# Nanobody mutations against a Kribbella PE domain-containing protein

A glutamate on one of the target's helices sits at the center of this site, touched by all three CDR loops of the starting nanobody and surrounded by other acidic residues. The target is a PE domain-containing protein from Kribbella, and the sequence may represent just one of its domains. Every structure and every effect on binding described here comes from computation, and none is measured.

Target sequence: MNDEDLNIDWAVLDVEGVAQVIERAARSISKNEKYRHAVEIEDLEQDARILVATKEDLQECAYGDELGLLHHRLVQDLKDQYKTKAKHADKLTSYDVLLEKAGVE

Starting nanobody (VHH): EVQLVESGGGLVQPGGSLRLSCAASDYTDSILSIGWYRQAPGKGREFVAAIYRNGRLSYADSVKGRFTISRDNSKNTVYLQMNSLRAEDTAVYYCAARLRSRGREMYWGQGTQVTVSS

Backbone model:
């Protein structure tokens, strides 16, 4: 566990404009053809809230009145997160099938 | 690129006080956050305190109530007032900052030694 994991700041979600940035970033990902079939918008919004509340560099944008930069970084982080989740989901599906065929308990 | 210069470290007895300073210069983008990390021998670097561009403060739990971060009117110098110092506060203290830029790189000062010993 590192210091970033211990520094959860839920108050940042109440900073003016942050909720709107979260909604726009989630919508941007939900409309992207690469990701739009992998995740529901409600899950994107929740993951975005968690990212903003847990990552210092995103919080710095909010508390620095840099909502444009916050949006840019948040979209990047959501893409990276769902790129990883989509890759792991495909892998887990194949792994689950292999385990089922092998009779793993 | 940004330069961060710490000063104010030294040797102090338990219960004593020190004030660290960090002067930022040679930056073209705004500073979004500036603050302090510390590293004790054989340990990783840990967060101590920071001040955000809007004035919000953040402290590690281990220093709350004993340390105070502040910033001068020009917003390019940051201070860490350390009171009620304990042996476990012994570390090299680093000034660190993130700028308003596309990258998220943290910039670091050279560090200043704080030693709390009886």
């Amino acid at each position: 566990m590192n210091d970033e994991d211990l520094n959860i700041d839920w108050a940042v979600l109440d900073v003016e404009g942050v909720a709107q940035v979260i909604e726009r970033a989630a919508r941007s990902i939900s409309k992207n053809e690469k990701y739009r079939h992998a995740v529901e918008i409600e899950d994107l919004e929740q993951d975005a809230r968690i990212l903003v509340a847990t990552k210092e560099d995103l919080q710095e944008c909010a508390y620095g009145d840099e909502l444009g930069l916050l949006h840019h970084r948040l979209v990047q982080d959501l893409k990276d997160q769902y790129k990883t989740k989509a890759k792991h989901a495909d892998k887990l599906t194949s792994y689950d099938v292999l385990l089922e065929k092998a009779g793993v308990e | 690129e940004v330069q961060l210069v710490e000063s104010g470290g030294g040797l102090v007895q338990p219960g004593g006080s020190l004030r660290l300073s960090c002067a930022a210069s040679d930056y073209t983008d705004s500073i979004l956050s500036i603050g302090w990390y510390r590293q004790a021998p054989g340990k990783g670097r840990e967060f101590v305190a920071a001040i955000y561009r809007n004035g919000r403060l953040s402290y590690a739990d281990s220093v709350k109530g004993r340390f105070t971060i502040s910033r001068d009117n020009s917003k390019n110098t940051v201070y860490l007032q350390m009171n009620s110092l304990r042996a476990e506060d012994t570390a090299v203290y680093y000034c660190a900052a993130r700028l308003r830029s596309r990258g998220r790189e943290m910039y670091w000062g050279q560090g200043t030694q704080v030693t709390v010993s009886s």

Residues are numbered sequentially along each chain, without an antibody numbering scheme. The central glutamate is target E60, which meets nanobody L32, S33, Y52 and R98. To one side, CDR2 lies along target Y63, G64 and E66. To the other, CDR3 reaches target D57, R73 and D77, while framework Y37 hydrogen-bonds to target E56. Each round makes one mutation in the nanobody and compares the result with the best design so far.

## Round 1: R100Y

R100Y, in CDR3, makes the nanobody far less likely to bind, by the model. R100 packs against target E66 and forms a salt bridge with it, whereas the tyrosine variant has no reliable pose. Tyrosine offers bulk but no positive charge, so the lost pairing with this acidic loop residue is a likely cause. R100 stays.

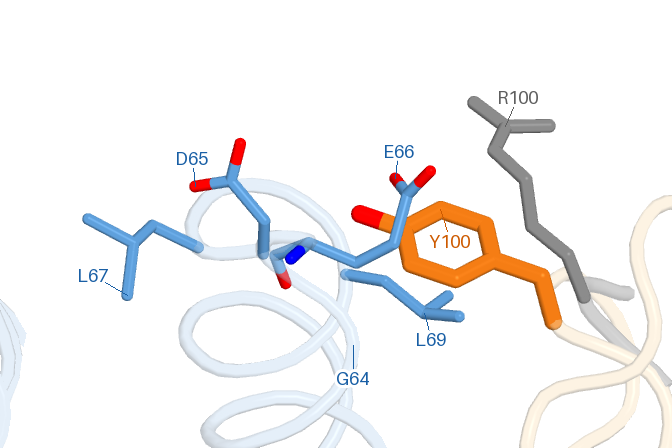
R100Y laid onto the earlier pose near target E66 and L69, with the old side chain gray, the new one orange and target residues blue. These views use one predicted model apiece and draw its polar contacts as dashes; the text counts only contacts that most of the models share.

## Round 2: Y52R

The predicted effect of Y52R, in CDR2, is strongly negative. The tyrosine rests against target E60 and Y63, and with arginine the model cannot place the nanobody with confidence. Although a positive charge might seem to suit E60, this position appears to depend on the flat packing surface of a ring. The mutation is dropped.

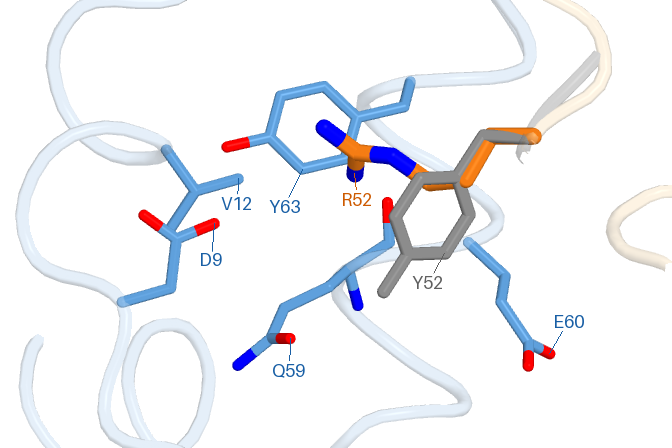
Y52R laid onto the earlier pose, with target Q59, E60 and Y63.

## Round 3: R104S

With R104S in CDR3, predicted binding is greatly reduced. R104 forms salt bridges with target D57 and D77, packs on D57 and R73, and hydrogen-bonds to the R73 backbone, despite the nearby positive charges of target K55 and R73. The serine variant has no dependable pose, probably because a short, neutral side chain cannot span the aspartates. Arginine is retained.

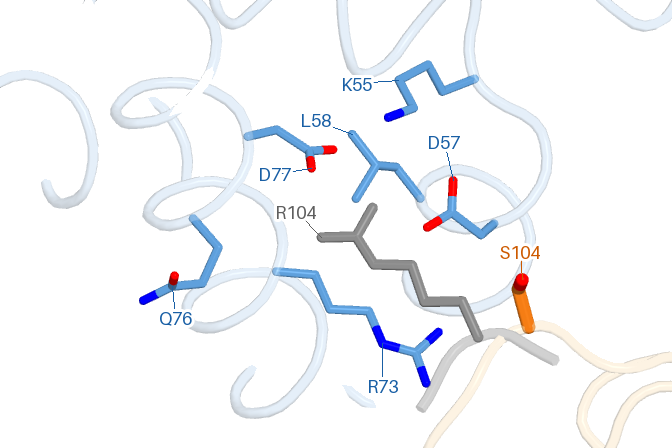
R104S with target K55, D57, R73 and D77.

## Round 4: R56N

R56N, in CDR2, makes the design much more likely to bind, by the model. R56 only packs against target Y63 and has no acidic partner, while N56 hydrogen-bonds to the Y63 backbone. Nanobody N54 gives up its own bond to that backbone, and nanobody L32 gains packing on target L69.

A compact amide plausibly suits this exposed backbone better than a long, charged chain, although the modest exchange of contacts does not fully explain so large a gain. The R56N variant becomes the best design so far.

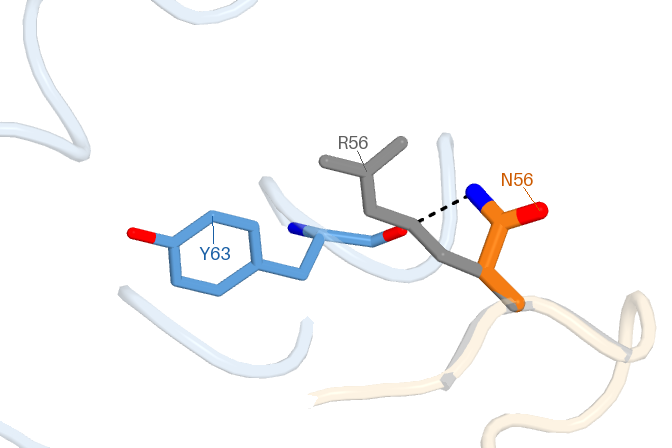
R56N beside target Y63, with the old nanobody laid onto the new pose.

## Round 5: R104T

R104T, tried in CDR3 of the design now carrying N56, has a large negative predicted effect. Here R104 still bridges target D57 and D77 and packs on R73, but the threonine variant yields no trustworthy pose. Threonine's extra methyl group, relative to serine, supplies neither the reach nor the charge that the aspartates seem to require. It is not kept.

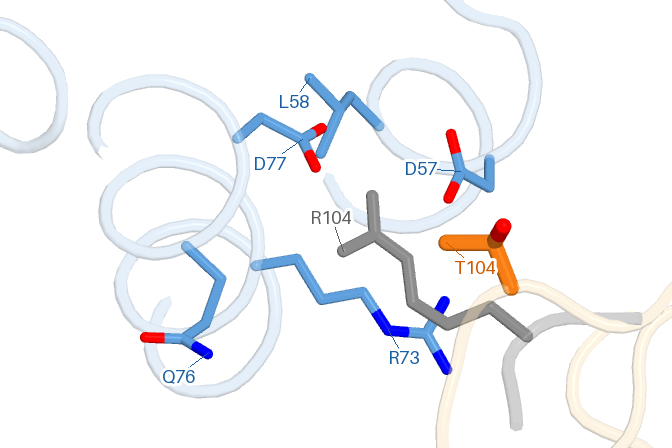
R104T laid onto the earlier pose, with target D57, R73 and D77.

## Round 6: R104N

Predicted binding falls sharply with R104N at the same CDR3 position. The model finds no convincing pose to replace the one in which arginine pairs with target D57 and D77. Asparagine can donate hydrogen bonds, but a short, neutral amide is apparently a poor substitute for those salt bridges. R104 remains.

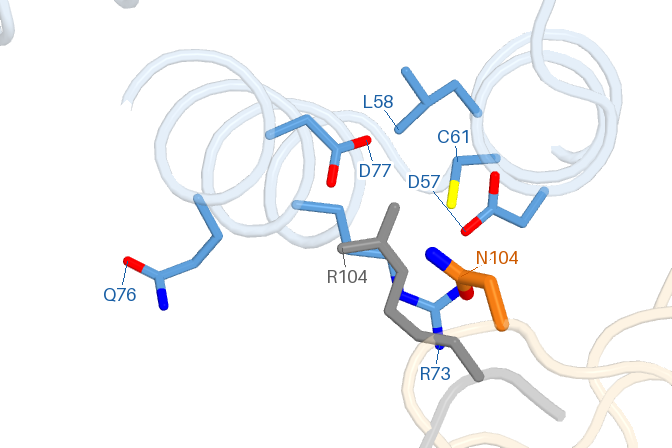
R104N laid onto the earlier pose, with target D57, R73 and D77.

## Round 7: R98K

By the model, R98K in CDR3 leaves the nanobody far less likely to bind. R98 packs on target D57 and E60 and forms a salt bridge with E60, while the lysine variant cannot be positioned reliably. Since lysine keeps the charge, the result suggests that arginine's length or its broad, flat guanidinium group also matters. The mutation is set aside.

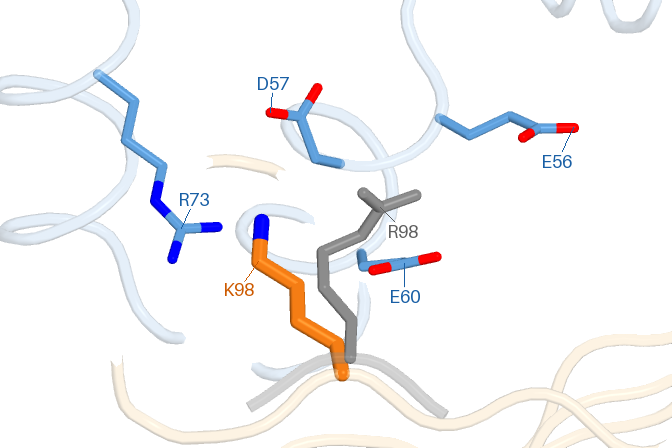
R98K laid onto the earlier pose, with target E56, D57 and E60.

## Round 8: S58A

S58A, in CDR2, reduces predicted binding. Serine only grazes target Y63, alanine makes no persistent contact, and nanobody R104 gains packing on target D57. These small shifts do not explain the decline. The hydroxyl may help support the shape of CDR2, but that is conjecture. S58 is kept.

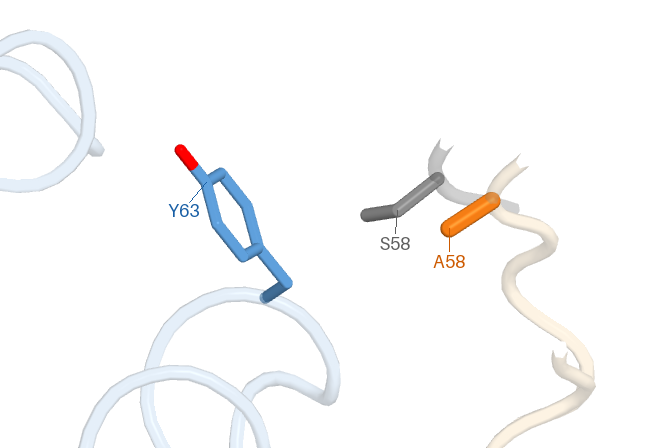
S58A beside target Y63.

## Round 9: N56W

For N56W in CDR2, the predicted effect is strongly negative. Asparagine hydrogen-bonds to the backbone of target Y63, and the tryptophan variant has no credible pose. Stacking a ring against Y63 might look attractive, but with both arginine and tryptophan faring worse than asparagine, the position seems to favor a small polar group. N56 stays.

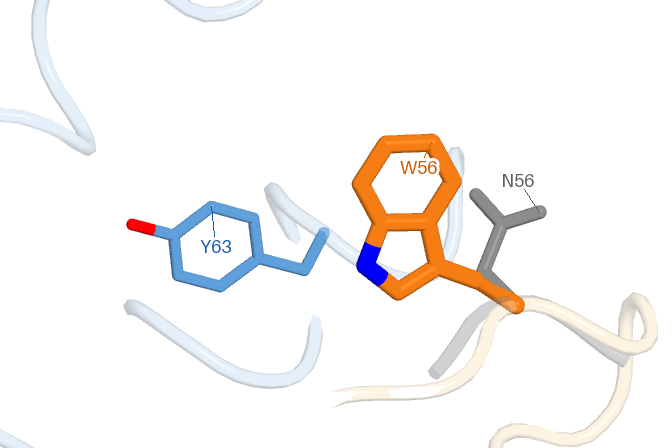
N56W beside target Y63.

## Round 10: R98N

R98N, in CDR3, greatly reduces predicted binding. The arginine's salt bridge to target E60 and its packing on D57 and E60 give way to an uncertain pose. Asparagine lacks both length and charge. Together with the lysine result, this points to a need for arginine itself, which is retained.

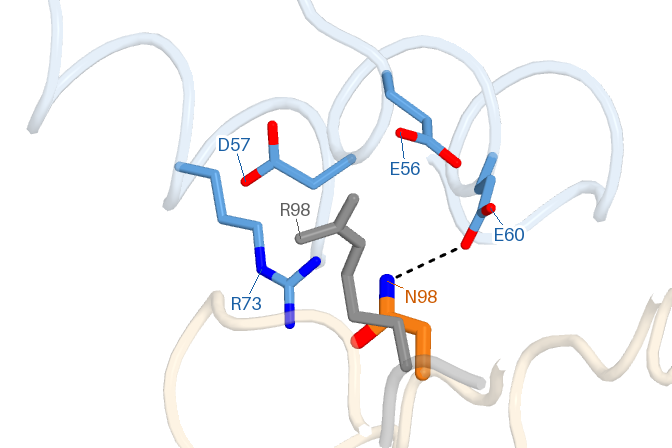
R98N with target E56, D57 and E60.

## Round 11: M106F

With M106F in CDR3, the design is much less likely to bind, by the model. Methionine makes only glancing contact with target E60, yet the phenylalanine variant has no settled pose. The contacts say little about why, though a rigid, nonpolar ring may fit poorly beside the carboxylates of target E56 and E60. The mutation is discarded.

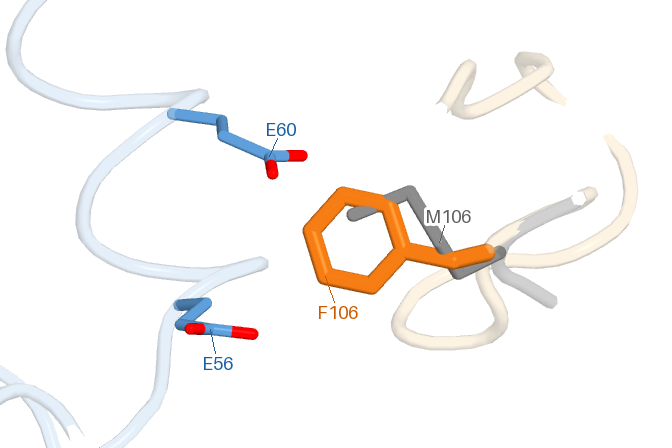
M106F laid onto the earlier pose, with target E56 and E60.

## Round 12: M106K

With M106K at the same CDR3 position, predicted binding is improved. Where methionine just brushes target E60, lysine forms salt bridges with E56 and E60. Nanobody R98 also gains salt bridges to target D5 and E56, while nanobody N54 loses its packing on target G64.

Lysine is long and flexible like methionine, but it ends in a charge that complements these glutamates. That would explain why it helps where phenylalanine does not. K106 joins N56 in the best design so far.

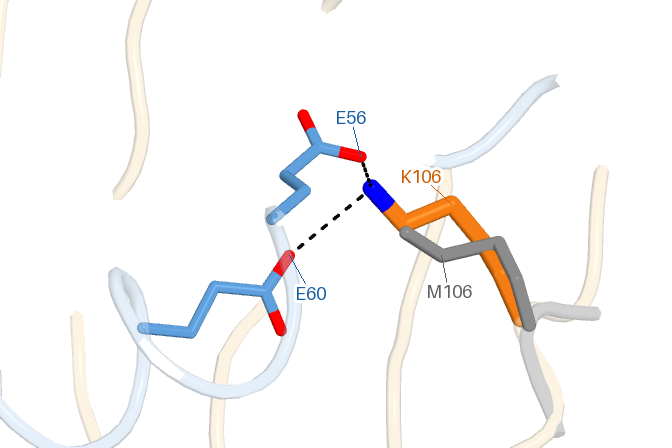
M106K with target E56 and E60.

## Round 13: N54H

The predicted effect of N54H, in CDR2, is negative. In the best design so far, N54 hydrogen-bonds to the backbone of target G64. Histidine instead packs against the loop residues D65 and E66, and this packing does not appear to compensate for a well-placed backbone bond. N54 is kept.

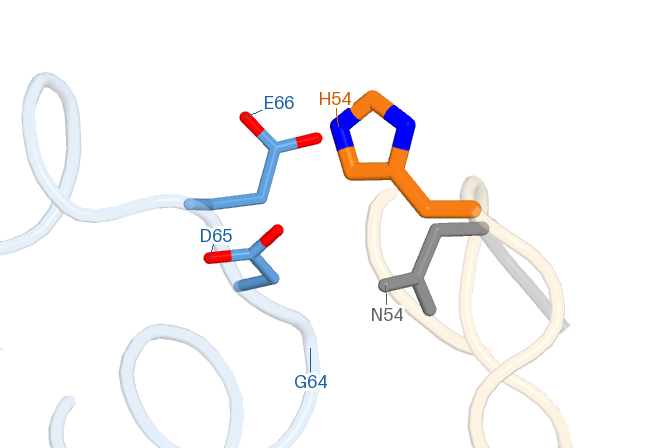
N54H with target G64, D65 and E66.

## Round 14: R104Q

R104Q, in CDR3, makes binding far less likely, by the model. The variant does have a pose, but glutamine only skims target D57 and R73, without arginine's salt bridges to D57 and D77. Nanobody R98 also loses its salt bridge to target D5.

Removing the charge should ease any repulsion from target K55 and R73, so pairing with the aspartates seems to matter more. Every replacement tried here is both shorter and neutral, which leaves length and charge unseparated. R104 stays.

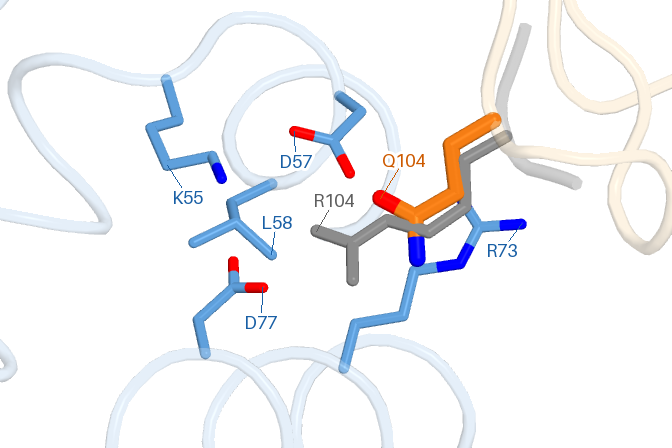
R104Q with target K55, D57, R73 and D77.

## Round 15: L32H

Predicted binding is heavily reduced by L32H in CDR1. Leucine packs against target E60, C61 and E66, whereas the histidine variant cannot be placed with confidence. Despite the surrounding acids, this spot probably offers a nonpolar surface, made of the cysteine and the glutamates' carbon chains, that suits leucine better than a polar ring. L32 remains.

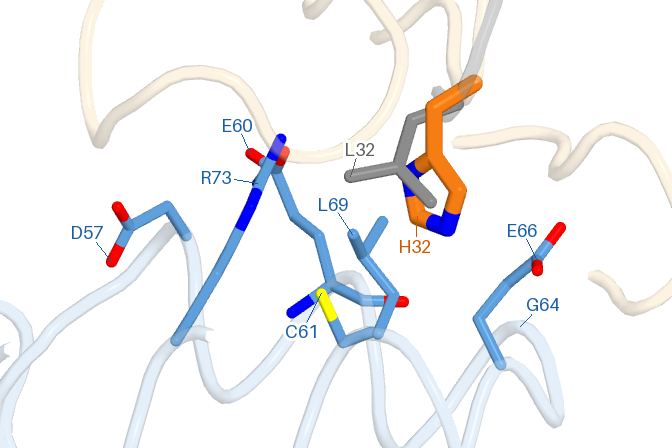
L32H laid onto the earlier pose, with target E60, C61, E66 and L69.

## Round 16: S33Y

S33Y, in CDR1, has a large negative predicted effect. Serine both packs on target E60 and hydrogen-bonds to it, while tyrosine keeps only the packing. The salt bridges from nanobody K106 to target E60 and from nanobody R98 to target D5 also disappear. The larger ring likely disturbs the close arrangement of side chains around E60, and it is not carried forward.

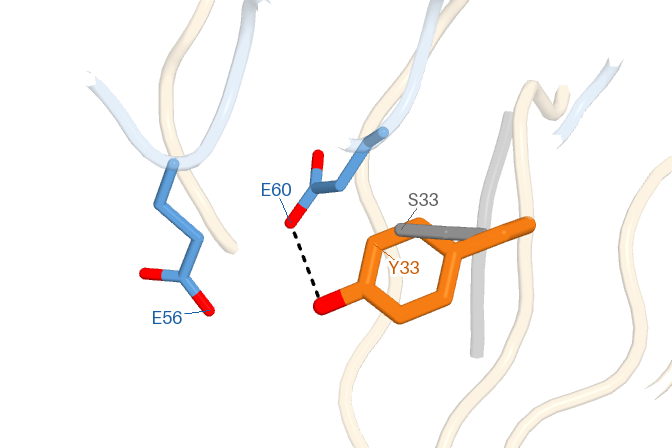
S33Y with target E56 and E60.

## Round 17: R53H

R53H, in CDR2, reduces predicted binding. Arginine forms a salt bridge with target E66, which histidine hardly reaches. Nanobody N54 regains packing on target G64, but this does not offset the loss. Histidine is shorter and mostly uncharged at neutral pH, which probably makes it a poorer partner for the glutamate. R53 is retained.

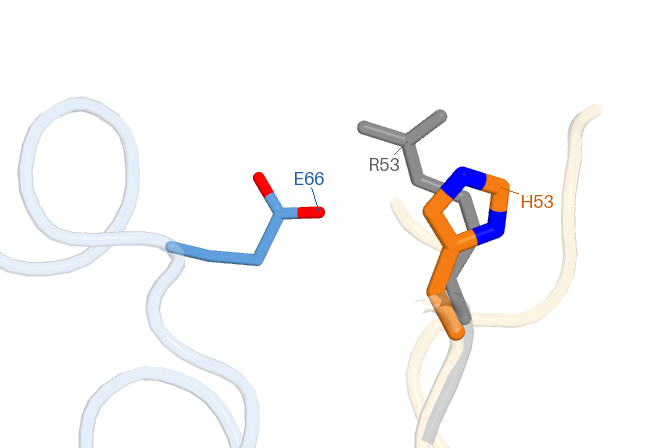
R53H beside target E66.

## The resulting design

The best design overall carries R56N and M106K. By the model it is far more likely to bind than the starting nanobody, although its predicted interface is only moderately confident.

Final nanobody: EVQLVESGGGLVQPGGSLRLSCAASDYTDSILSIGWYRQAPGKGREFVAAIYRNGNLSYADSVKGRFTISRDNSKNTVYLQMNSLRAEDTAVYYCAARLRSRGREKYWGQGTQVTVSS

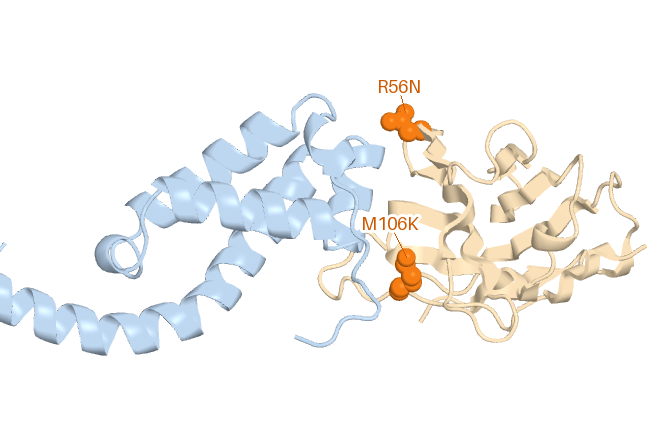
The whole final complex, with the target pale blue, the nanobody pale orange and the side chains changed from the start, N56 and K106, as orange spheres.

## What this target wants from a binder

The predictions favor long, positively charged side chains where they can reach a target carboxylate. In CDR3, R98 pairs with target D5, E56 and E60, K106 with E56 and E60, and R104 with D57 and D77. R100 and, from CDR2, R53 both pair with target E66. Charge alone is not enough, since lysine does not stand in for R98 and arginine is disfavored at nanobody positions 52 and 56.

Around target E60, the model prefers leucine at nanobody position 32, a small hydrogen-bonding serine at 33 and an aromatic ring at 52. Along the backbone of target Y63 and G64, it prefers compact amides at nanobody positions 56 and 54, with serine retained at 58. The hydrogen bonds from nanobody Y37 to target E56 and from the S101 backbone to target R73 persist, but neither position is tested by mutation.

The predictions argue against shortening or neutralizing the salt-bridging arginines, and against placing rings at nanobody positions 32, 33, 54, 56 or 106. The favored changes instead give a side chain that has no polar partner the chemistry to meet a nearby backbone group or acid.